Side-chain replacements in a minibinder for ribosomal protein uS8c

The target is small ribosomal subunit protein uS8c: MGKDTIADLLTSIRNADMNKKGTVRVVSTNITENIVKILLREGFIESVRKHQESNRYFLVLTLRHQRRKTRKGIYRTRTFLKRISRPGLRIYANYQGIPKVLGGMGIAILSTSRGIMTDREARLNRIGGEVLCYIW

The starting binder is: NDYKKEIDEAKKLLEEYKEFAKTANPAQALRGFFITSNKIGRIYFRIADSIAENGDDEKLKEKVSNAIFEIFDELVDAFREGLREWKKRQ

A model of the two together, with the target as the first chain:
Amino acid sequence: MGKDTIADLLTSIRNADMNKKGTVRVVSTNITENIVKILLREGFIESVRKHQESNRYFLVLTLRHQRRKTRKGIYRTRTFLKRISRPGLRIYANYQGIPKVLGGMGIAILSTSRGIMTDREARLNRIGGEVLCYIW
Amino acid sequence: NDYKKEIDEAKKLLEEYKEFAKTANPAQALRGFFITSNKIGRIYFRIADSIAENGDDEKLKEKVSNAIFEIFDELVDAFREGLREWKKRQ
């Protein structure tokens, strides 16, 4: 694993989504666990379980490939995930500095003094932070 | 339909953001990034809905998705470059 475990998590999810794979395995850290909990709560993944192999913990995510309903059935769309802030170019915003992502269909995830949260939660708490990534 | 018009619309939004970002401060660049991203995302879903209504064509779906992914990659790059250029001007 590189030093940017958030980027690794997002890349793993992106690649699995592109290849229509059902599961993703990523290293469990405090940060990756908190981000995955948000993804689960917001409906971007179906489930998560923590798994130990040797002396390391991993998160096994079951992806919920995004789907839309039409008269002709259900069709799959891709999930877009991007790292915003990264080592070497950190990005910060106050709670008013991030517009809604696709009217609320997507989210931005921030690291704040009160923990890792969505852009909606940051606005409700009137708190800013580092903009980690966005998803839709 | 090959959705070239819609993809060109998204590319135009990307180029407009690149020009805007040349003089934007970090707050403006970030806000503009999300606004532009939202517009491109809406184009993607408009195309996806249209493909679904006209019947499943997996090759076309993949081509459009890849084009939109590339445009988003370029948008993130443009946002980051804009911030680097702003820092140089300080």

All structures here are computer models, and every effect on binding is predicted from them rather than measured.

The first variant makes two replacements, Ser37Asn and Tyr44Asn, in the second helix of the starting binder, our initial template. With both, the binder is predicted to bind far less tightly. In the template, Ser37 hydrogen-bonds to target Tyr134, while Tyr44 lies against target Thr77, Phe80 and Trp136 and hydrogen-bonds to the backbone of Arg78. The variant cannot be placed reliably on the target, so its contacts are unknown. Losing the aromatic ring is a plausible cost, but the effects of the two replacements cannot be separated.

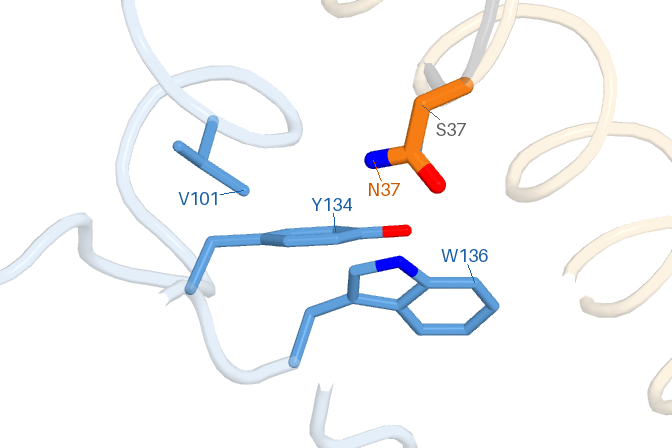
Ser37Asn near target Val101, Tyr134 and Trp136, with the variant laid onto the template's pose, the old side chain gray, the new one orange and target residues blue. Only one of the repeated predictions is pictured each time, with dashes for its possible hydrogen bonds; some don't hold up in repeat predictions, and the text doesn't count them.

Ser37Leu is worth a look because, on its own, it greatly impairs predicted binding. Leucine touches target Tyr134 but cannot hydrogen-bond to it, and farther along the helix binder Asp49 loses its hydrogen bonds to target Tyr75. The larger side chain may shift how the helix sits. The template keeps serine.

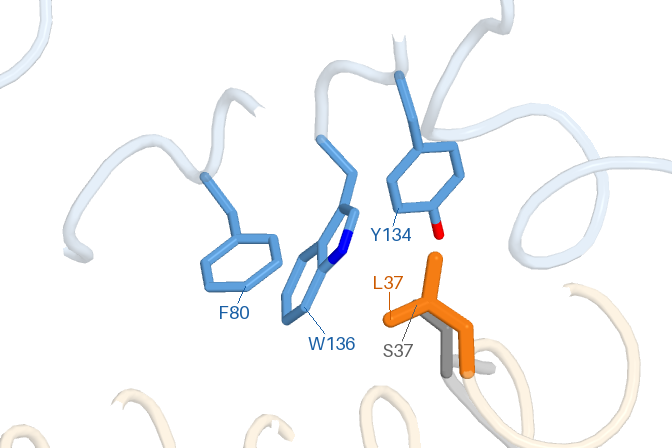
Ser37Leu with target Phe80, Tyr134 and Trp136.

Incorporating Ala48Gly, also in the second helix, is expected to boost affinity. Alanine rests against target Tyr75, whereas glycine hardly reaches it, and binder Phe69 gains contact with target Trp136. A small adjustment of the interface may be responsible, though the contacts give no clear explanation. This variant becomes the template.

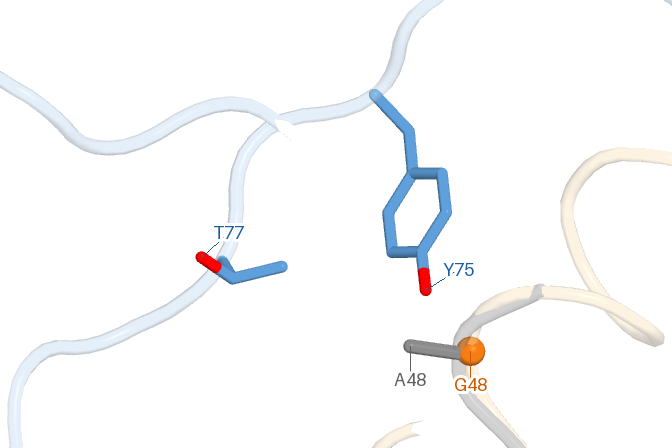
Ala48Gly beside target Tyr75 and Thr77.

Next door, Asp49Ala renders the modelled binder much less sticky toward the target. Aspartate forms a salt bridge with target Arg68, touches Thr70 and hydrogen-bonds to Tyr75. Alanine holds no stable contact, and the binder adopts a different pose. The carboxylate probably anchors this part of the helix through both charge and hydrogen bonding, and Asp49 stays.

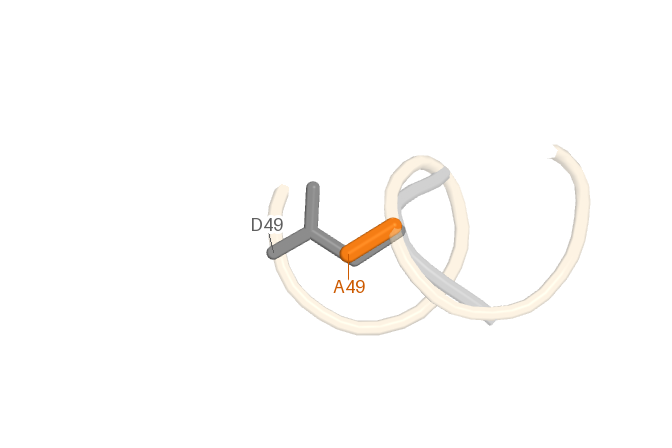
Asp49Ala, with the old binder laid onto the new pose and no target residue near enough to draw.

Where Glu53Ile is made, predicted affinity is preserved. Glutamate touches target Thr70 and has a backbone hydrogen bond with Lys72, while isoleucine simply leans against Lys72. Neither the charge nor that bond seems essential here. The template is unchanged.

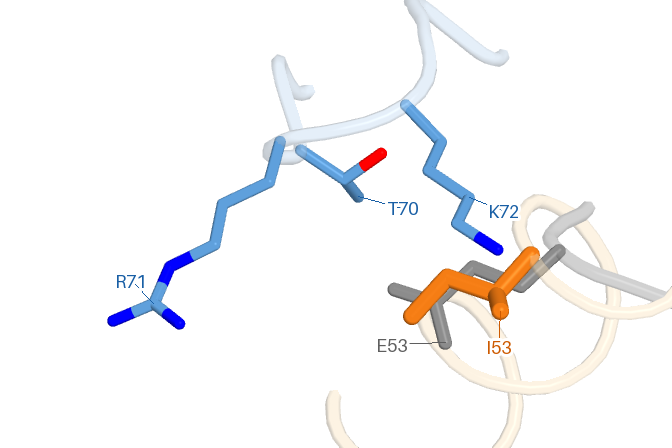
Glu53Ile with target Thr70, Arg71 and Lys72.

The variant combining Ala52His and Phe69Glu has higher predicted affinity than the template. Histidine keeps alanine's contact with target Tyr75 and adds Thr70. In the binder's third helix, Phe69 lies against target Arg78, Thr79, Phe80 and Trp136. Glutamate still touches Phe80 and forms salt bridges with target Arg14, Arg78 and Lys82, although binder Asp73 gives up its own bridge to Arg14. An acid suits this basic cluster, but either replacement could supply the gain. Both enter the template.

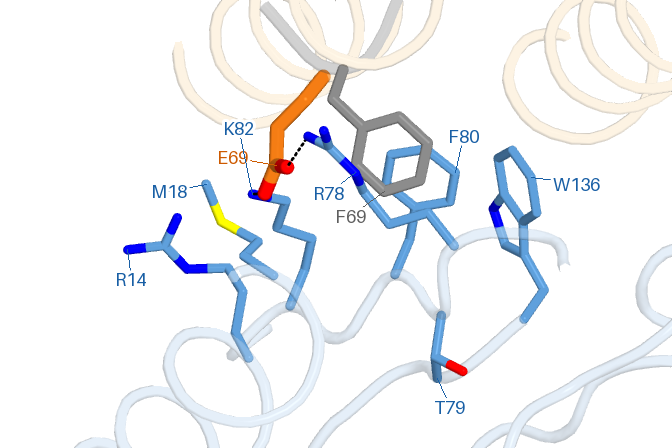
Phe69Glu among target Arg14, Arg78, Phe80, Lys82 and Trp136.

With Glu53Pro and Lys61Arg, the binder is predicted to hold the target far less tightly. Proline trades glutamate's contacts with target Thr70 and Lys72 for Tyr75. Arginine, in the third helix, also settles against that ring, which lysine only grazes. Meanwhile binder Asp49 loses its hold on Tyr75, hydrogen bonds included. Proline lacks an amide hydrogen and may distort the second helix, though it is not tested alone. Neither replacement is kept.

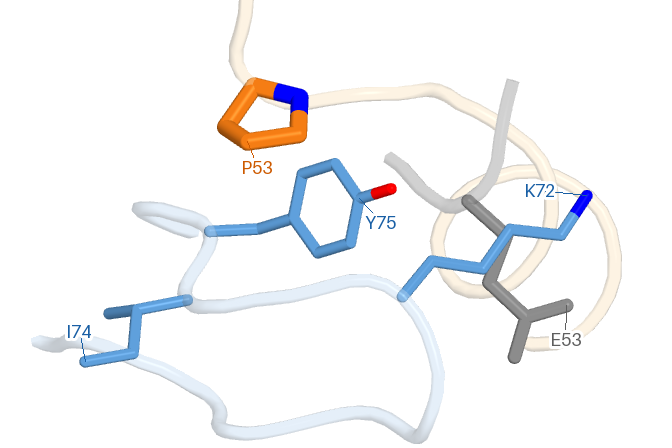
Glu53Pro near target Lys72, Ile74 and Tyr75, with the old binder laid onto the new pose.

Ser37Val deserves a look because it leaves predicted binding about where it was. Valine loses serine's hydrogen bond to target Tyr134 but stays against the ring. That bond therefore seems dispensable, and leucine's penalty on the earlier template more likely reflects size or shape. Serine remains in the template.

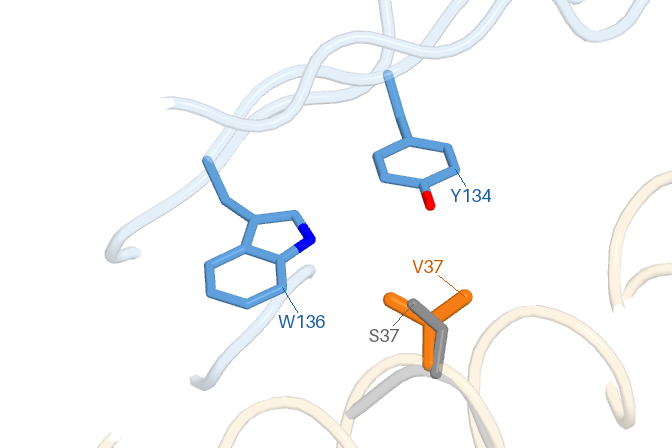
Ser37Val beside target Tyr134 and Trp136.

Incorporating Lys61Tyr and Phe72Leu in the third helix is expected to raise affinity. Tyrosine lies against target Tyr75 and Thr77, where lysine offers only glancing contact with Tyr75 and Arg76. Leucine keeps phenylalanine's partners, target Phe80 and Trp136. Binder Ile68 also meets Phe80, while binder Tyr44 loses its hydrogen bond to the target backbone. Better nonpolar fit at either site could explain the result, and both replacements are carried forward.

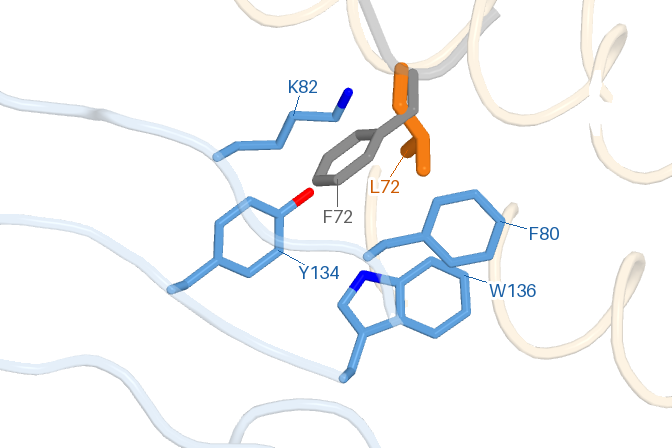
Phe72Leu with target Phe80, Lys82, Tyr134 and Trp136.

Arg31Lys and Phe45Leu, both in the second helix, render the modelled binder about as sticky as before. Lysine touches target Pro99 just as arginine does. Leucine retains phenylalanine's contacts with target Arg68 and Met105 but loses Thr77, Leu102 and Trp136, which suggests that a smaller hydrophobic group suffices. The template stands.

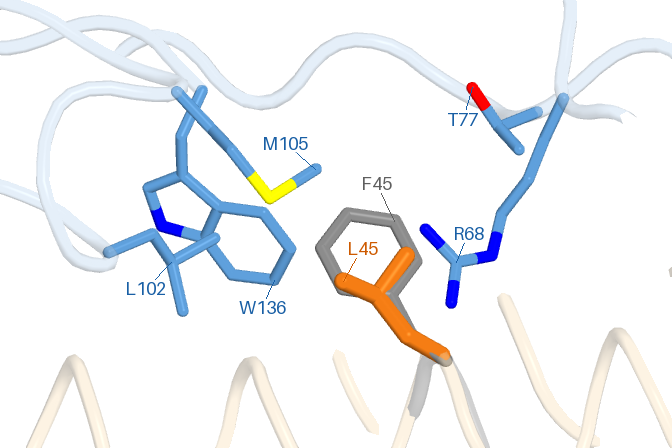
Phe45Leu, from the variant with Arg31Lys, among target Arg68, Thr77, Leu102, Met105 and Trp136.

Where Phe45Leu is paired instead with Ile35Arg, computed affinity holds steady. Arginine reaches target Pro99, which isoleucine only brushes, and leucine touches target Arg68, Leu102 and Met105. The added charge finds no salt bridge, and the ring at binder position 45 again seems optional. Neither replacement is adopted.

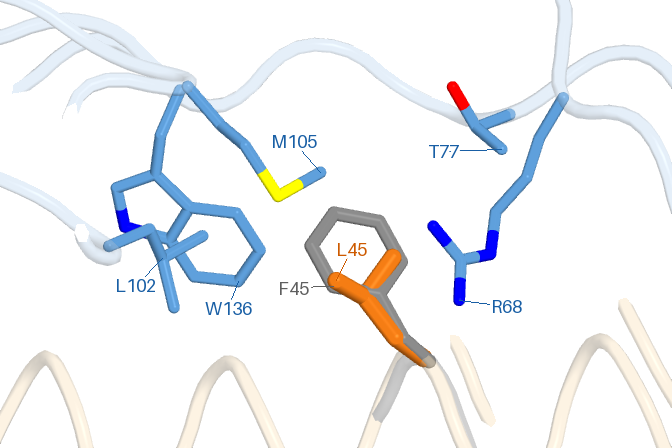
Phe45Leu, from the variant with Ile35Arg, among target Arg68, Thr77, Leu102, Met105 and Trp136.

The variant carrying Leu30Met and Phe33Tyr, early in the second helix, has predicted affinity similar to the template's. Methionine exchanges leucine's contact with target Ile91 for Val131. Tyrosine, like phenylalanine, sits against target Ile84 and Tyr134, and its hydroxyl gains no hydrogen bond to the target. These look like even trades, and the template is retained.

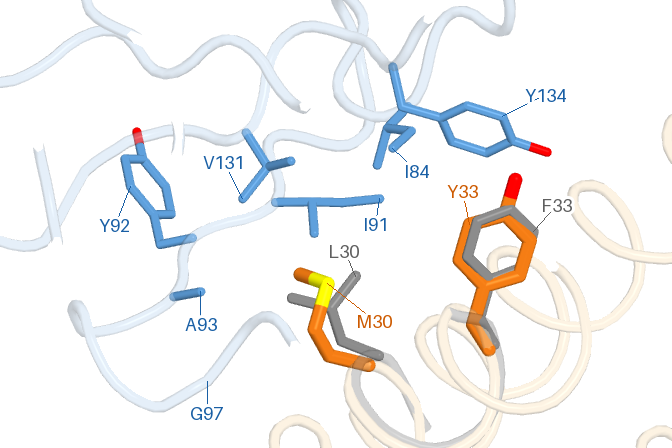
Leu30Met and Phe33Tyr with target Ile84, Ile91, Val131 and Tyr134.

With Tyr61Arg and Arg84Lys, the binder is predicted to bind about as tightly. Arg61 keeps contact with target Tyr75 but loses Thr77. Late in the third helix, Arg84 scarcely meets target Leu89, and its lysine substitute lies near the like charge of target Arg86. Neither is kept, but the tolerance of Arg61 here points toward proline as the cause of the earlier loss with Glu53Pro and Lys61Arg.

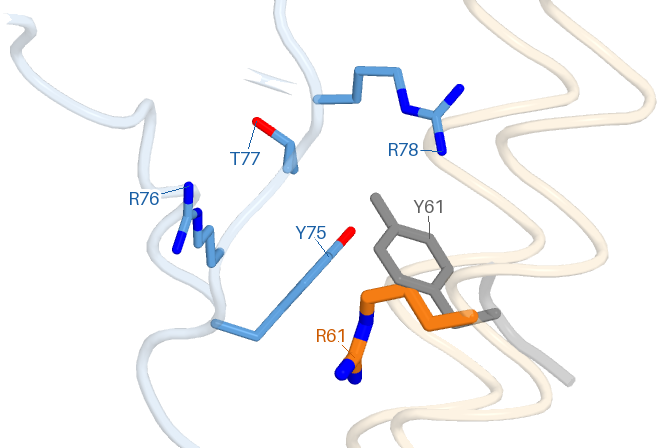
Tyr61Arg beside target Tyr75, Arg76, Thr77 and Arg78.

The pair Gly48Met and His52Tyr merits a look because it hardly moves predicted binding. Methionine reaches target Tyr75 and Thr77, where glycine makes almost no contact. Tyrosine keeps histidine's contact with Tyr75, adds target Lys72 and Gly73, and hydrogen-bonds to the Lys72 backbone. Losses elsewhere, including contacts with target Thr70, may offset these additions. Since methionine fits in this pairing, glycine's earlier advantage is hard to attribute to lack of room alone. The template does not change.

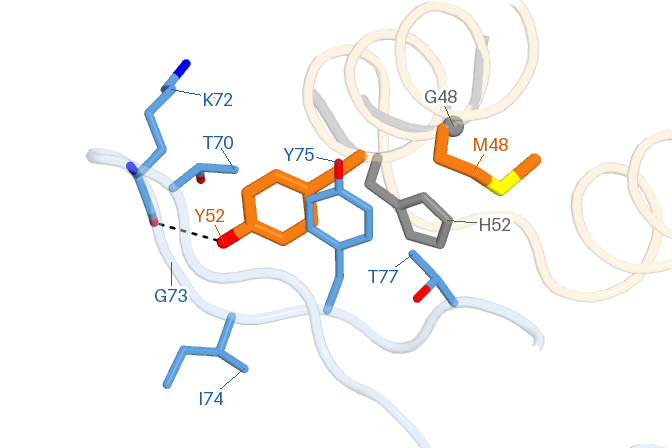
Gly48Met and His52Tyr with target Thr70, Lys72, Gly73, Tyr75 and Thr77.

Incorporating Phe33Leu and His52Asn is not expected to alter affinity appreciably. Leucine largely withdraws from phenylalanine's partners, target Ile84 and Tyr134. Asparagine stays against target Tyr75 and adds a hydrogen bond to Thr70. The effects may cancel, or both may be small, and neither replacement is carried forward.

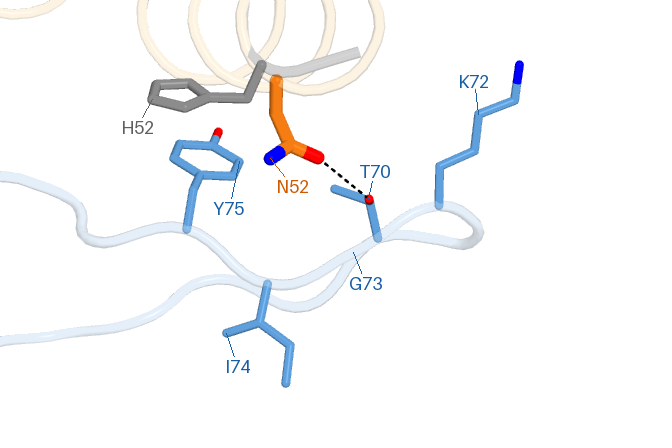
His52Asn near target Thr70, Lys72 and Tyr75.

Tyr61Phe and Phe79Leu leave the modelled binder no more or less sticky. Phe61 keeps contact with target Tyr75 but not Thr77, and Leu79, in the third helix, touches target Ile91 as its predecessor does. Neither the hydroxyl at binder position 61 nor the ring at 79 appears necessary. The template stays as it is.

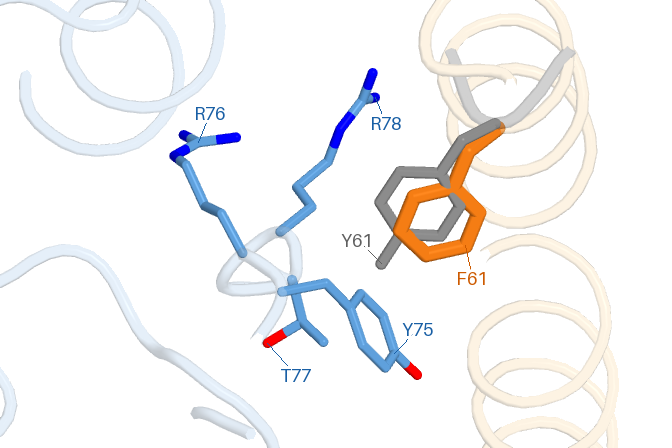
Tyr61Phe beside target Tyr75, Arg76, Thr77 and Arg78.

Where Phe33Val is made alone, predicted affinity is maintained. Valine only skims target Ile84 and Tyr134, both of which phenylalanine contacts. Binder Phe34 gains contact with target Val131, and binder Ser37 a hydrogen bond to target Trp136. Either the ring contributes little or its neighbors compensate. The replacement is not adopted.

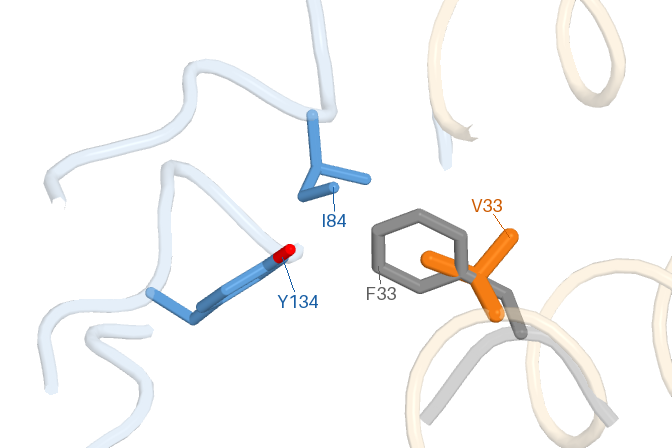
Phe33Val with target Ile84 and Tyr134.

The best design overall carries Ala48Gly, Ala52His, Lys61Tyr, Phe69Glu and Phe72Leu. It is predicted to bind far better than the starting binder, and its interface is modelled with confidence.

Its sequence is: NDYKKEIDEAKKLLEEYKEFAKTANPAQALRGFFITSNKIGRIYFRIGDSIHENGDDEKLYEKVSNAIEEILDELVDAFREGLREWKKRQ

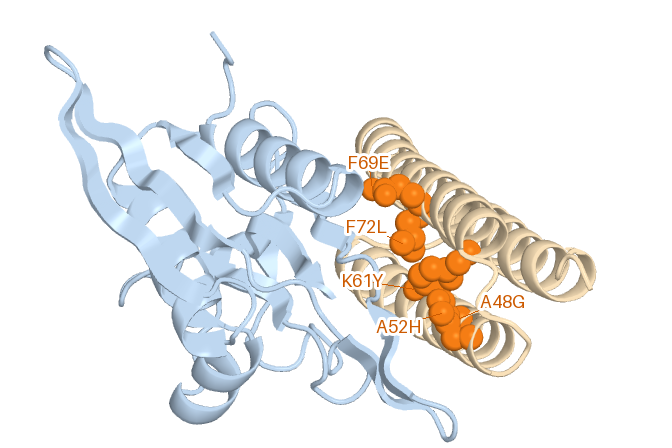
The final complex, with the target pale blue, the binder pale orange and side chains that differ from the start as orange spheres.

The predictions favor a binder that presents two helices, with hydrophobic side chains for the target's nonpolar surfaces and acids for its basic ones. The clearest requirement is binder Asp49, paired with target Arg68 and Tyr75; every large predicted loss that yields a usable pose lacks its hydrogen bonds to Tyr75. Glutamate at binder position 69, facing target Arg14, Arg78 and Lys82, is favored together with His52. So is the combination of Tyr61, against target Tyr75, and Leu72, against target Phe80 and Trp136, although arginine and phenylalanine also serve at 61 in paired variants. Glycine is preferred to alanine at binder position 48, for reasons that remain unclear.

The modelled interface also rests on binder Phe34 in the hydrophobic patch around target Ile98 and Val101, binder Asn38 and Arg80 bonding to the target backbone, and binder Tyr44 against target Phe80 and Trp136, though none is varied alone. Binder positions 33, 45 and 79 appear to accept smaller hydrophobic residues, and position 37 suits a compact one such as serine or valine. The predictions argue against leucine at 37, asparagine at both 37 and 44, removal of the carboxylate at 49 and, probably, proline at 53.